# Nanobody substitutions against ribosomal protein uL18

The target was large ribosomal subunit protein uL18 from Spirochaetota.

Target sequence: MDKKKEKLFRRKSKIRSKISGSAEKPRLTVYKSQRYIYAQIINDQDGKTICSAYTGELVSADEKKNTKSFKNIDYAVKLGKLIADKALKNNIQNIVFDRNGKIYHGRIKSLAEAARQNGLKF

Starting nanobody, numbered sequentially along the chain: EVQLLESGGGLVQAGDSLRLSCAASGRSPELFATGWFRQAPGKEREFVAAIYVVFGNTYYADSVKGRFTISRDNAKNTVYLQMNSLKPEDTAIYYCAAVVDMAEVDVRRPEEYAYWGQGTQVTVSS

The predicted pose of the binder on its target:
């Protein structure tokens, strides 16, 4: 197969395919808003959220009033620990990580590595 | 304190398309999930499609996969159901429903949804 056509086929397949989670190995996905980082562990087969968290859970109401956003690397690390704790409480240790098309570095990497260090396997 | 308003229903012929809208208003500015359910005369309410609004992941009943697409416009707090290749069997009242709090949620179960719209009629004739 021509290398150029093979490369284009792989790119189109990647664009259309989704990382999918199951009950046995659910998907950890991350979303960054303007103010917060969000994490969800989901069984895509059933459309079931097993657990979820966001960086707003890590701070008090006063801090929310006085701070513009809660999405730097320190918050990403804390969120990674938090979502891992919630997953373990739900007897989930094995997950597939979905970087949602983002490059694996910075806040996404820090969150994922904190989750791995806090007991999640992926 | 979420109010949902469906629109876009109507009478169409088999093979036609319709787009339903579910506009959310009220004091809860962001929903966790939005689902579409439908109820045909003499039948129980059934799941059609759902979206986790923040994360964007979508789920469909087998009967509508490949024909229906759920999507969102977060700036308008609106969720859409694009219904293509409509069949007479799709005739029903279509309801949108919402979950506002992040929780353990099975989006296919109507019991998970705290807020419901009044419904919009879709009728598909031969």
């Amino acid at each position: 197969m021509d290398k150029k056509k093979e490369k284009l086929f792989r790119r189109k397949s990647k664009i259309r395919s989704k990382i999918s989670g199951s009950a046995e190995k659910p998907r950890l996905t991350v979303y960054k808003s303007q103010r917060y980082i969000y994490a969800q562990i989901i069984n895509d087969q059933d459309g079931k959220t097993i657990c979820s968290a966001y960086t707003g859970e890590l701070v008090s109401a006063d801090e929310k009033k006085n701070t513009k956003s809660f999405k730097n690397i320190d918050y990403a690390v804390k969120l990674g620990k938090l979502i891992a704790d919630k997953a373990l409480k739900n007897n989930i240790q094995n997950i597939v990580f979905d970087r949602n098309g983002k490059i694996y570095h910075g806040r996404i990497k820090s969150l994922a590595e904190a989750a791995r260090q806090n007991g999640l396997k992926f | 304190e979420v109010q949902l308003l469906e629109s876009g229903g109507g009478l169409v012929q088999a093979g036609d398309s319709l787009r339903l809208s579910c506009a959310a208003s009220g004091r809860s500015p962001e929903l966790f999930a939005t689902g579409w359910f439908r109820q045909a005369p003499g039948k129980e309410r059934e799941f059609v499609a759902a979206i986790y609004v923040v994360f964007g992941n979508t789920y469909y009943a087998d009967s509508v996969k490949g024909r229906f697409t759920i999507s969102r416009d977060n700036a308008k707090n609106t969720v859409y159901l694009q219904m293509n290749s409509l069949k007479p069997e799709d005739t029903a009242i279509y309801y949108c429903a919402a979950v506002v709090d992040m929780a353990e949620v099975d989006v296919r179960r109507p019991e998970e949804y705290a807020y419901w719209g009044q419904g919009t009629q879709v009728t598909v004739s031969s």

All structures and effects on binding described here were computed, and none was tested by experiment.

1. F32L, in the binder's CDR1, was predicted to be very harmful relative to the starting design, which served as the first template. F32 had rested against target T49, whereas the leucine candidate could not be placed reliably on the target. Leucine is hydrophobic but lacks a flat ring, so the shape of the side chain may have mattered here. F32 was kept.

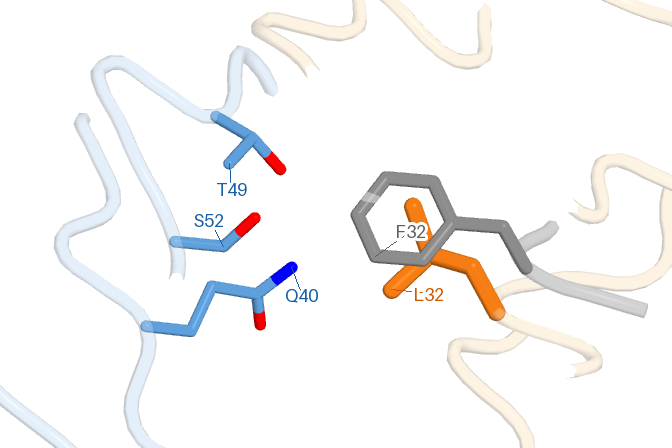
Binder F32L beside target Q40, T49 and S52, with the old side chain in gray, the new one in orange and target residues in blue. Throughout, dashed lines are the polar contacts of just the one model drawn; the description keeps to bonds found in a majority of the models.

2. Y52F in CDR2 and R108L in CDR3 were together predicted to impair binding severely. Binder Y52 had packed against target I42 and T49, with hydrogen bonds to T49 and to the backbone of G47 and T49. Binder R108 had held target D46 through packing, a salt bridge and a hydrogen bond to its backbone. Both substitutions removed polar groups, which may explain why no dependable complex emerged, but their effects could not be separated. Neither was retained.

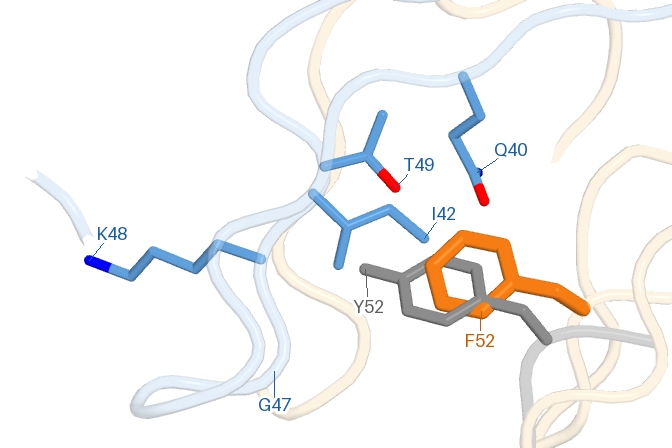
Binder Y52F with target Q40, I42, G47, K48 and T49.

3. E104N, in CDR3, was predicted to be highly damaging. Binder E104 had lain against target I50, and the candidate had no well-defined binding position. Asparagine is both neutral and one carbon shorter than glutamate, so this candidate alone could not distinguish lost charge from lost reach. The template was unchanged.

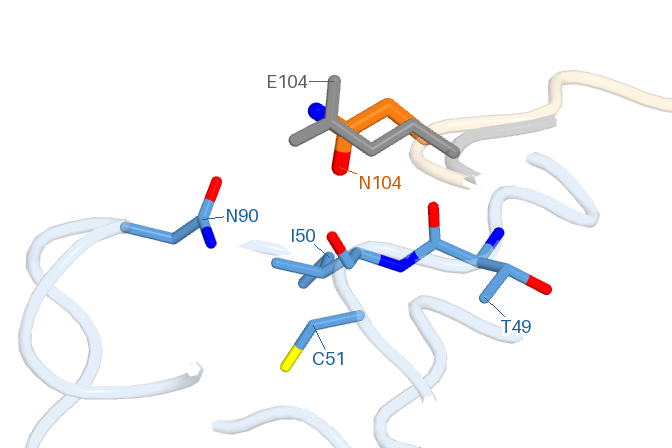
Binder E104N laid onto the earlier design's pose, near target T49, I50, C51 and N90.

4. Y52E was predicted to impair binding greatly. The packing and hydrogen bonds of binder Y52 around target I42, G47 and T49 gave way to an uncertain placement of the whole nanobody. Glutamate can accept hydrogen bonds, but it probably could not replace either the ring against I42 or the hydroxyl as a donor. Y52 stayed.

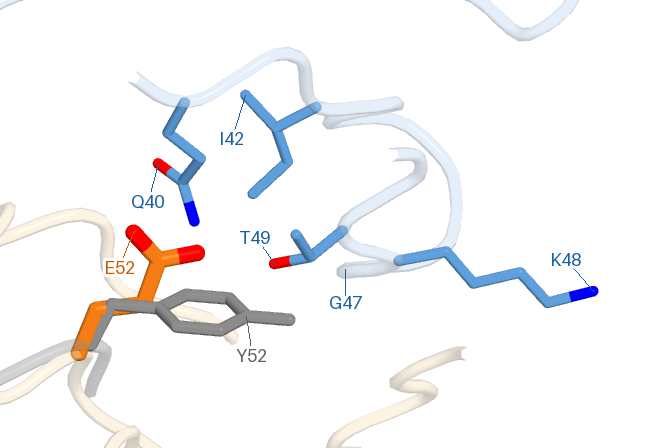
Binder Y52E superimposed on the earlier design's pose, with target Q40, I42, G47, K48 and T49.

5. The pair F55I and V105T was predicted to be very harmful. Binder F55, in CDR2, had covered a strand surface formed by target T29, Y31, Y38, A39 and Q40, while V105, in CDR3, had made a backbone-to-backbone hydrogen bond with target T49. The candidate yielded no trustworthy complex. Loss of the broad aromatic face was a plausible cause, although the threonine could also have contributed. Both substitutions were dropped.

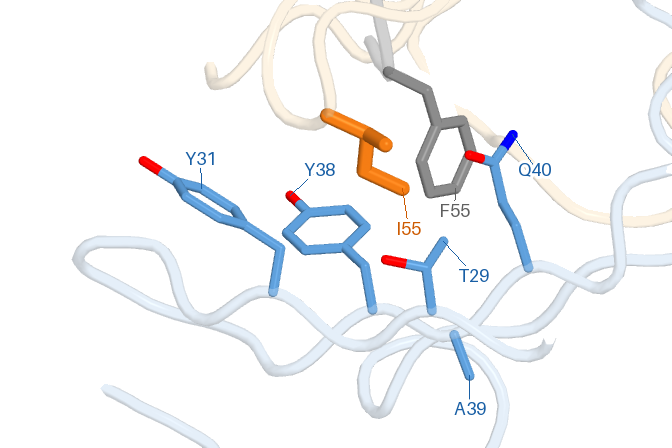
Binder F55I against target T29, Y31, Y38, A39 and Q40.

6. A103G, in CDR3, was predicted to improve binding. Binder A103 had only grazed target T49 and S52, whereas G103 formed a hydrogen bond from its backbone to S52. Glycine allows backbone angles that other residues disfavor, and losing the methyl group may have let the loop settle closer to the target strand. This candidate became the template.

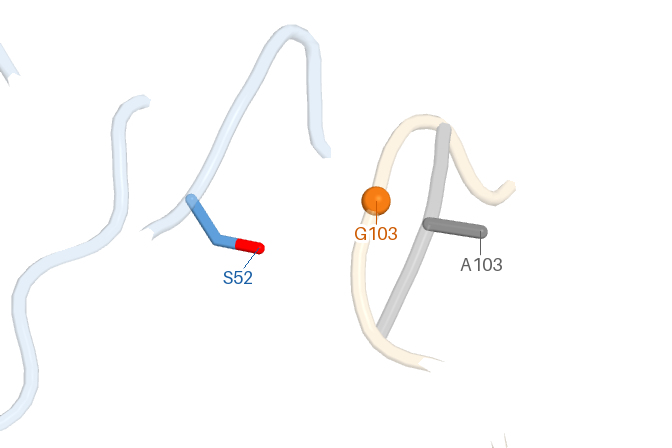
Binder A103G next to target S52.

7. E104Q was predicted to be advantageous. In the G103 template, binder E104 had packed against target K48 and formed a salt bridge with it. Q104 instead lay against target I50 and hydrogen-bonded to the I50 backbone and to N90, on a target helix. Glutamine keeps the length of glutamate and adds a hydrogen-bond donor. Set beside the shorter amide of candidate 3, which was tried before A103G, this suggested that reach mattered more than charge. Q104 was carried forward.

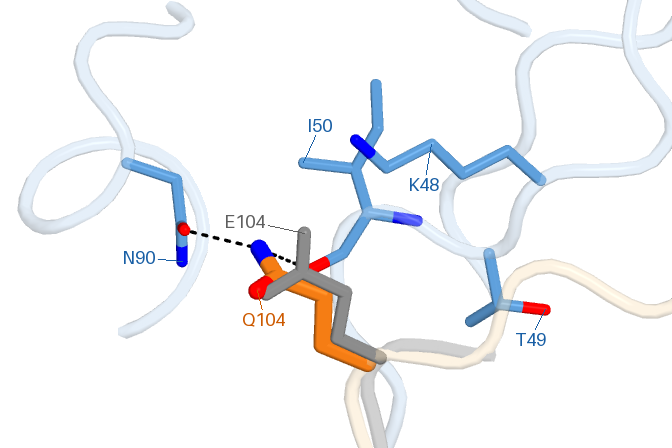
Binder E104Q with target K48, T49, I50 and N90.

8. V105H was predicted to be harmful. Valine and histidine made the same main-chain hydrogen bond with target T49, so the contacts did not explain the difference. One possibility was that beta-branched valine better supported the extended backbone needed to pair with a strand. The template kept V105.

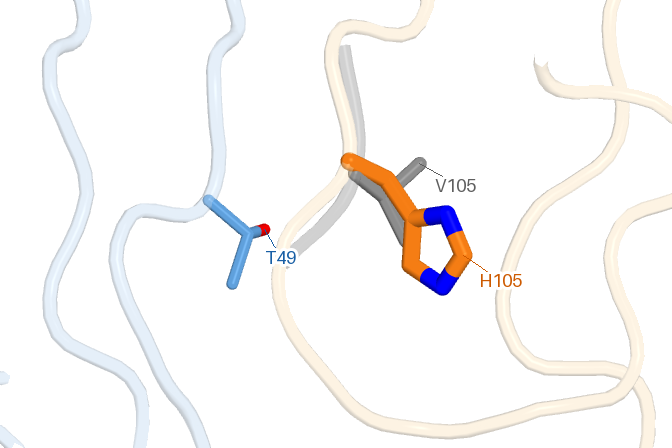
Binder V105H beside target T49.

9. D101G, in CDR3, was predicted to be harmless, leaving binding about the same. Neither aspartate nor glycine made a persistent contact with the target, so this glycine gained nothing comparable to the hydrogen bond of binder G103. The substitution was not adopted.

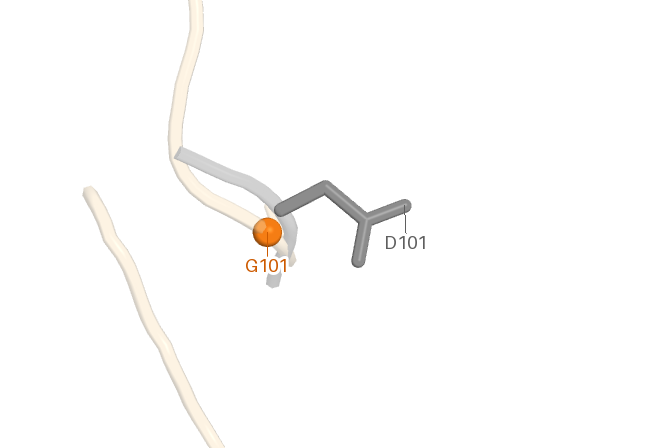
Binder D101G, with no target residue close enough to be drawn.

10. Y52R was predicted to be severely damaging. Where binder Y52 had engaged target I42, G47 and T49, arginine left the nanobody without a credible binding position. With glutamate also unfavorable, neither charge suited the site, which seemed to call for the shape and hydrogen-bonding geometry of tyrosine. Y52 remained.

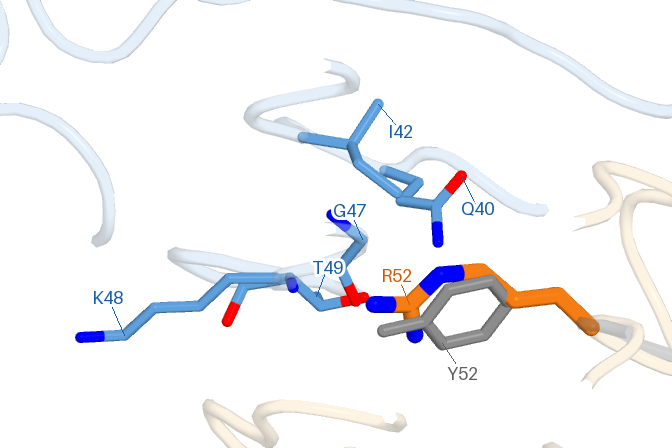
Binder Y52R laid onto the earlier design's pose, among target Q40, I42, G47, K48 and T49.

11. Combining N57S with R108Y was predicted to impair binding. In CDR2, binder N57 had hydrogen-bonded to target Q40, and S57 bonded to target R27 instead. Binder Y108 packed against target D46 and G47 but lacked arginine's salt bridge and its hydrogen bond to the D46 backbone. Either exchange could have been responsible, and neither entered the template.

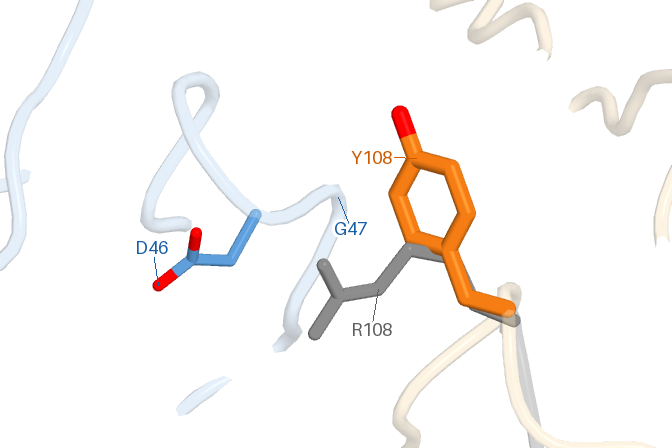
Binder R108Y near target D46 and G47.

12. F32W with V107N was predicted to be very damaging. Binder W32 lay against target Q40 and S52, rather than against T49 as F32 had. In CDR3, N107 still touched target G47 and hydrogen-bonded to its backbone, but the backbone-to-backbone bond made by V107 was gone. Binder R108 also lost its salt bridge to target D46. The larger ring, a disturbed CDR3 or both may have been to blame, and the pair was discarded.

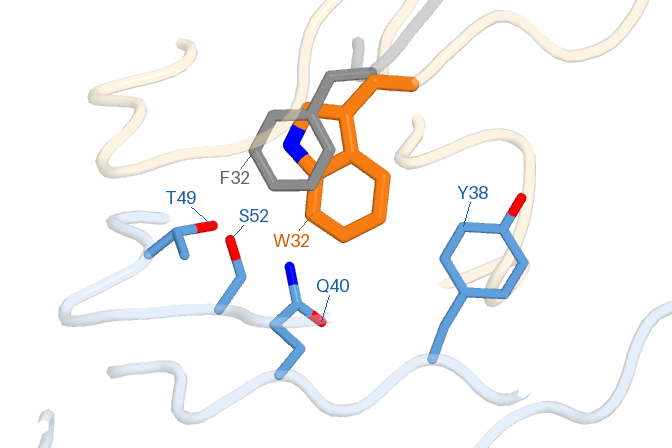
Binder F32W with target Y38, Q40, T49 and S52.

13. Y52E and R108N were jointly predicted to be highly harmful. They removed the tyrosine that had contacted target I42, G47 and T49 and the arginine that had paired with target D46, and no reliable complex was obtained. Y52E had already had a large effect alone in candidate 4, so little could be learned about R108N. The template stood.

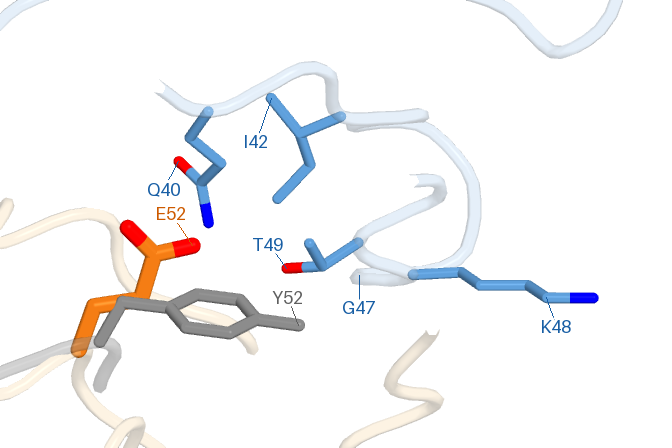
Binder Y52E overlaid on the earlier design's pose, near target Q40, I42, G47, K48 and T49.

14. F32Y was predicted to be tolerated, with no clear gain or loss. The packing of binder F32 against target T49 was replaced by hydrogen bonds from Y32 to target Q40 and T49. These may only have repaid the cost of taking the hydroxyl out of water. Alongside leucine and, less conclusively, tryptophan, the result pointed to a preference for a six-membered aromatic ring of this size. F32 was retained.

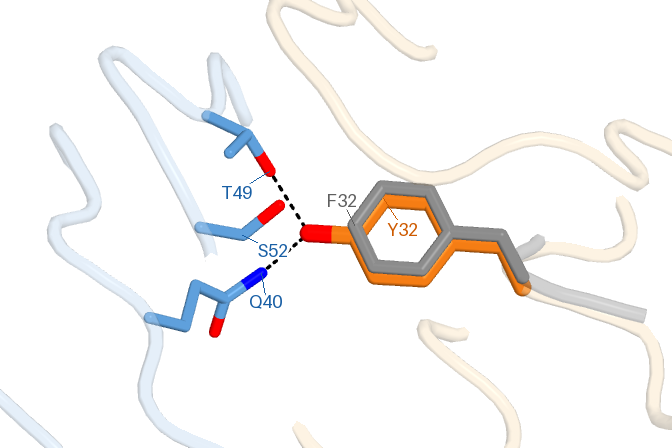
Binder F32Y beside target Q40, T49 and S52.

15. N57E was predicted to impair binding sharply. Binder N57 had hydrogen-bonded to target Q40, and the position of the glutamate candidate on the target was unresolved. Glutamate is longer, charged and unable to donate a side-chain hydrogen bond, and any of these differences could have spoiled the fit. N57 stayed in the template.

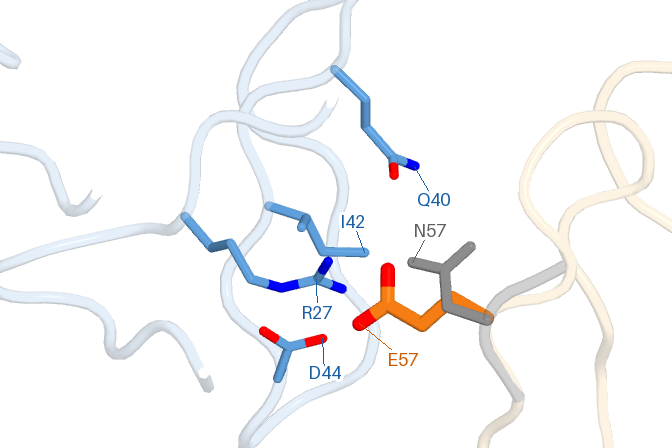
Binder N57E laid onto the earlier design's pose, with target R27, Q40, I42 and D44.

16. Y52V together with F55Y was predicted to be very harmful. Binder Y52 had bound around target T49 and F55 had covered the surface around target Y31 and Y38, but the candidate could not be positioned with any certainty. Valine has neither a ring nor a hydroxyl, and the earlier replacements of Y52 made it the likelier cause. F55Y was never tried alone, so its effect remained open. Neither was kept.

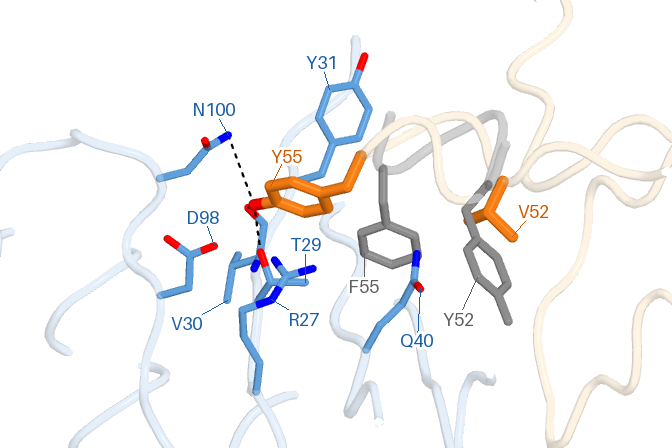
Binder F55Y and Y52V, with target residues including R27, T29, Y31 and Q40.

17. V54I in CDR2 with D106N in CDR3 was predicted to be helpful. Binder I54 packed against target Y31 and Y38 as valine had, and N106 lay against target K48 as aspartate had. Elsewhere, binder R108 lost its salt bridge to target D46. Isoleucine may have filled the space beside the two tyrosines more fully, but the contacts did not account for the gain, and neither substitution was isolated. Both entered the template.

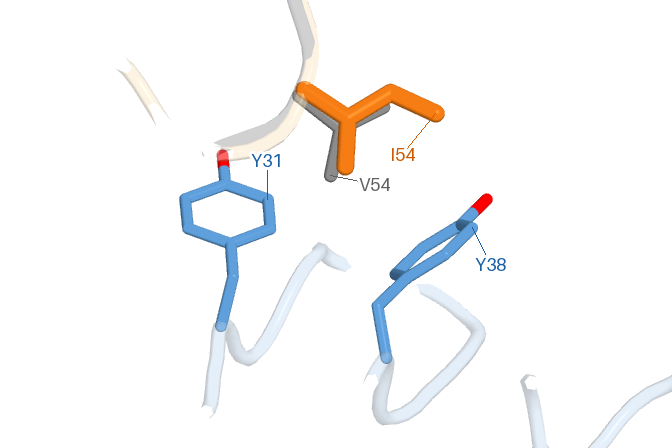
Binder V54I against target Y31 and Y38.

Candidate 17 was the best design overall, carrying V54I, A103G, E104Q and D106N. It was predicted to bind far better than the starting nanobody, and its interface was modeled with confidence.

Final sequence: EVQLLESGGGLVQAGDSLRLSCAASGRSPELFATGWFRQAPGKEREFVAAIYVIFGNTYYADSVKGRFTISRDNAKNTVYLQMNSLKPEDTAIYYCAAVVDMGQVNVRRPEEYAYWGQGTQVTVSS

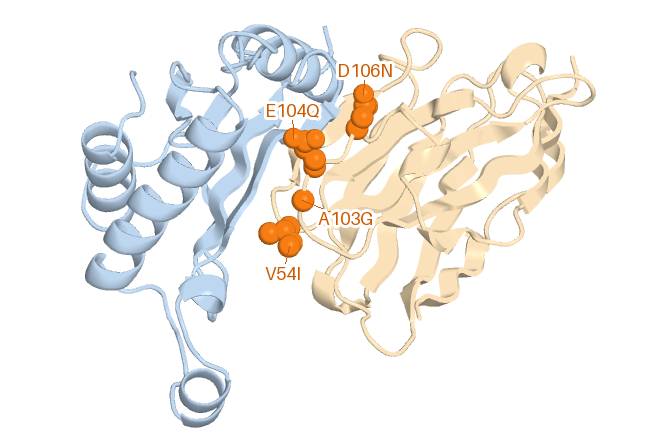
The whole final complex, with the target in pale blue, the binder in pale orange and side chains that differ from the start as orange spheres.

The predictions favored a binder that covered the target's strands with CDR2 and ran CDR3 alongside target residues 46 to 54. In CDR2, they favored tyrosine at 52 for packing and hydrogen bonds around target I42, G47 and T49, and a small neutral amide at 57 facing target Q40. The best design also placed a branched hydrophobic residue at 54 and phenylalanine at 55 against target Y31 and Y38. In CDR1, position 32 accepted phenylalanine or tyrosine. Binder Y59, on target I42, D44 and G47, and M102, on target Y38 and S52 to Y54, also carried the interface but were never varied.

In CDR3, the predictions favored glycine at 103 and glutamine at 104, long enough to reach target I50 and N90. Valines at 105 and 107 kept the backbone paired with target T49 and G47. Binder N106 and R108 rested on target K48 and D46, and the best design did without a salt bridge at either. The substitutions to avoid were replacements of binder Y52, especially charged ones, along with leucine at 32, glutamate at 57, asparagine at 104 and histidine at 105. Tryptophan at 32 and changes at 55, 107 and 108 were unfavorable in pairs but were never tried alone, so the predictions against them were less certain.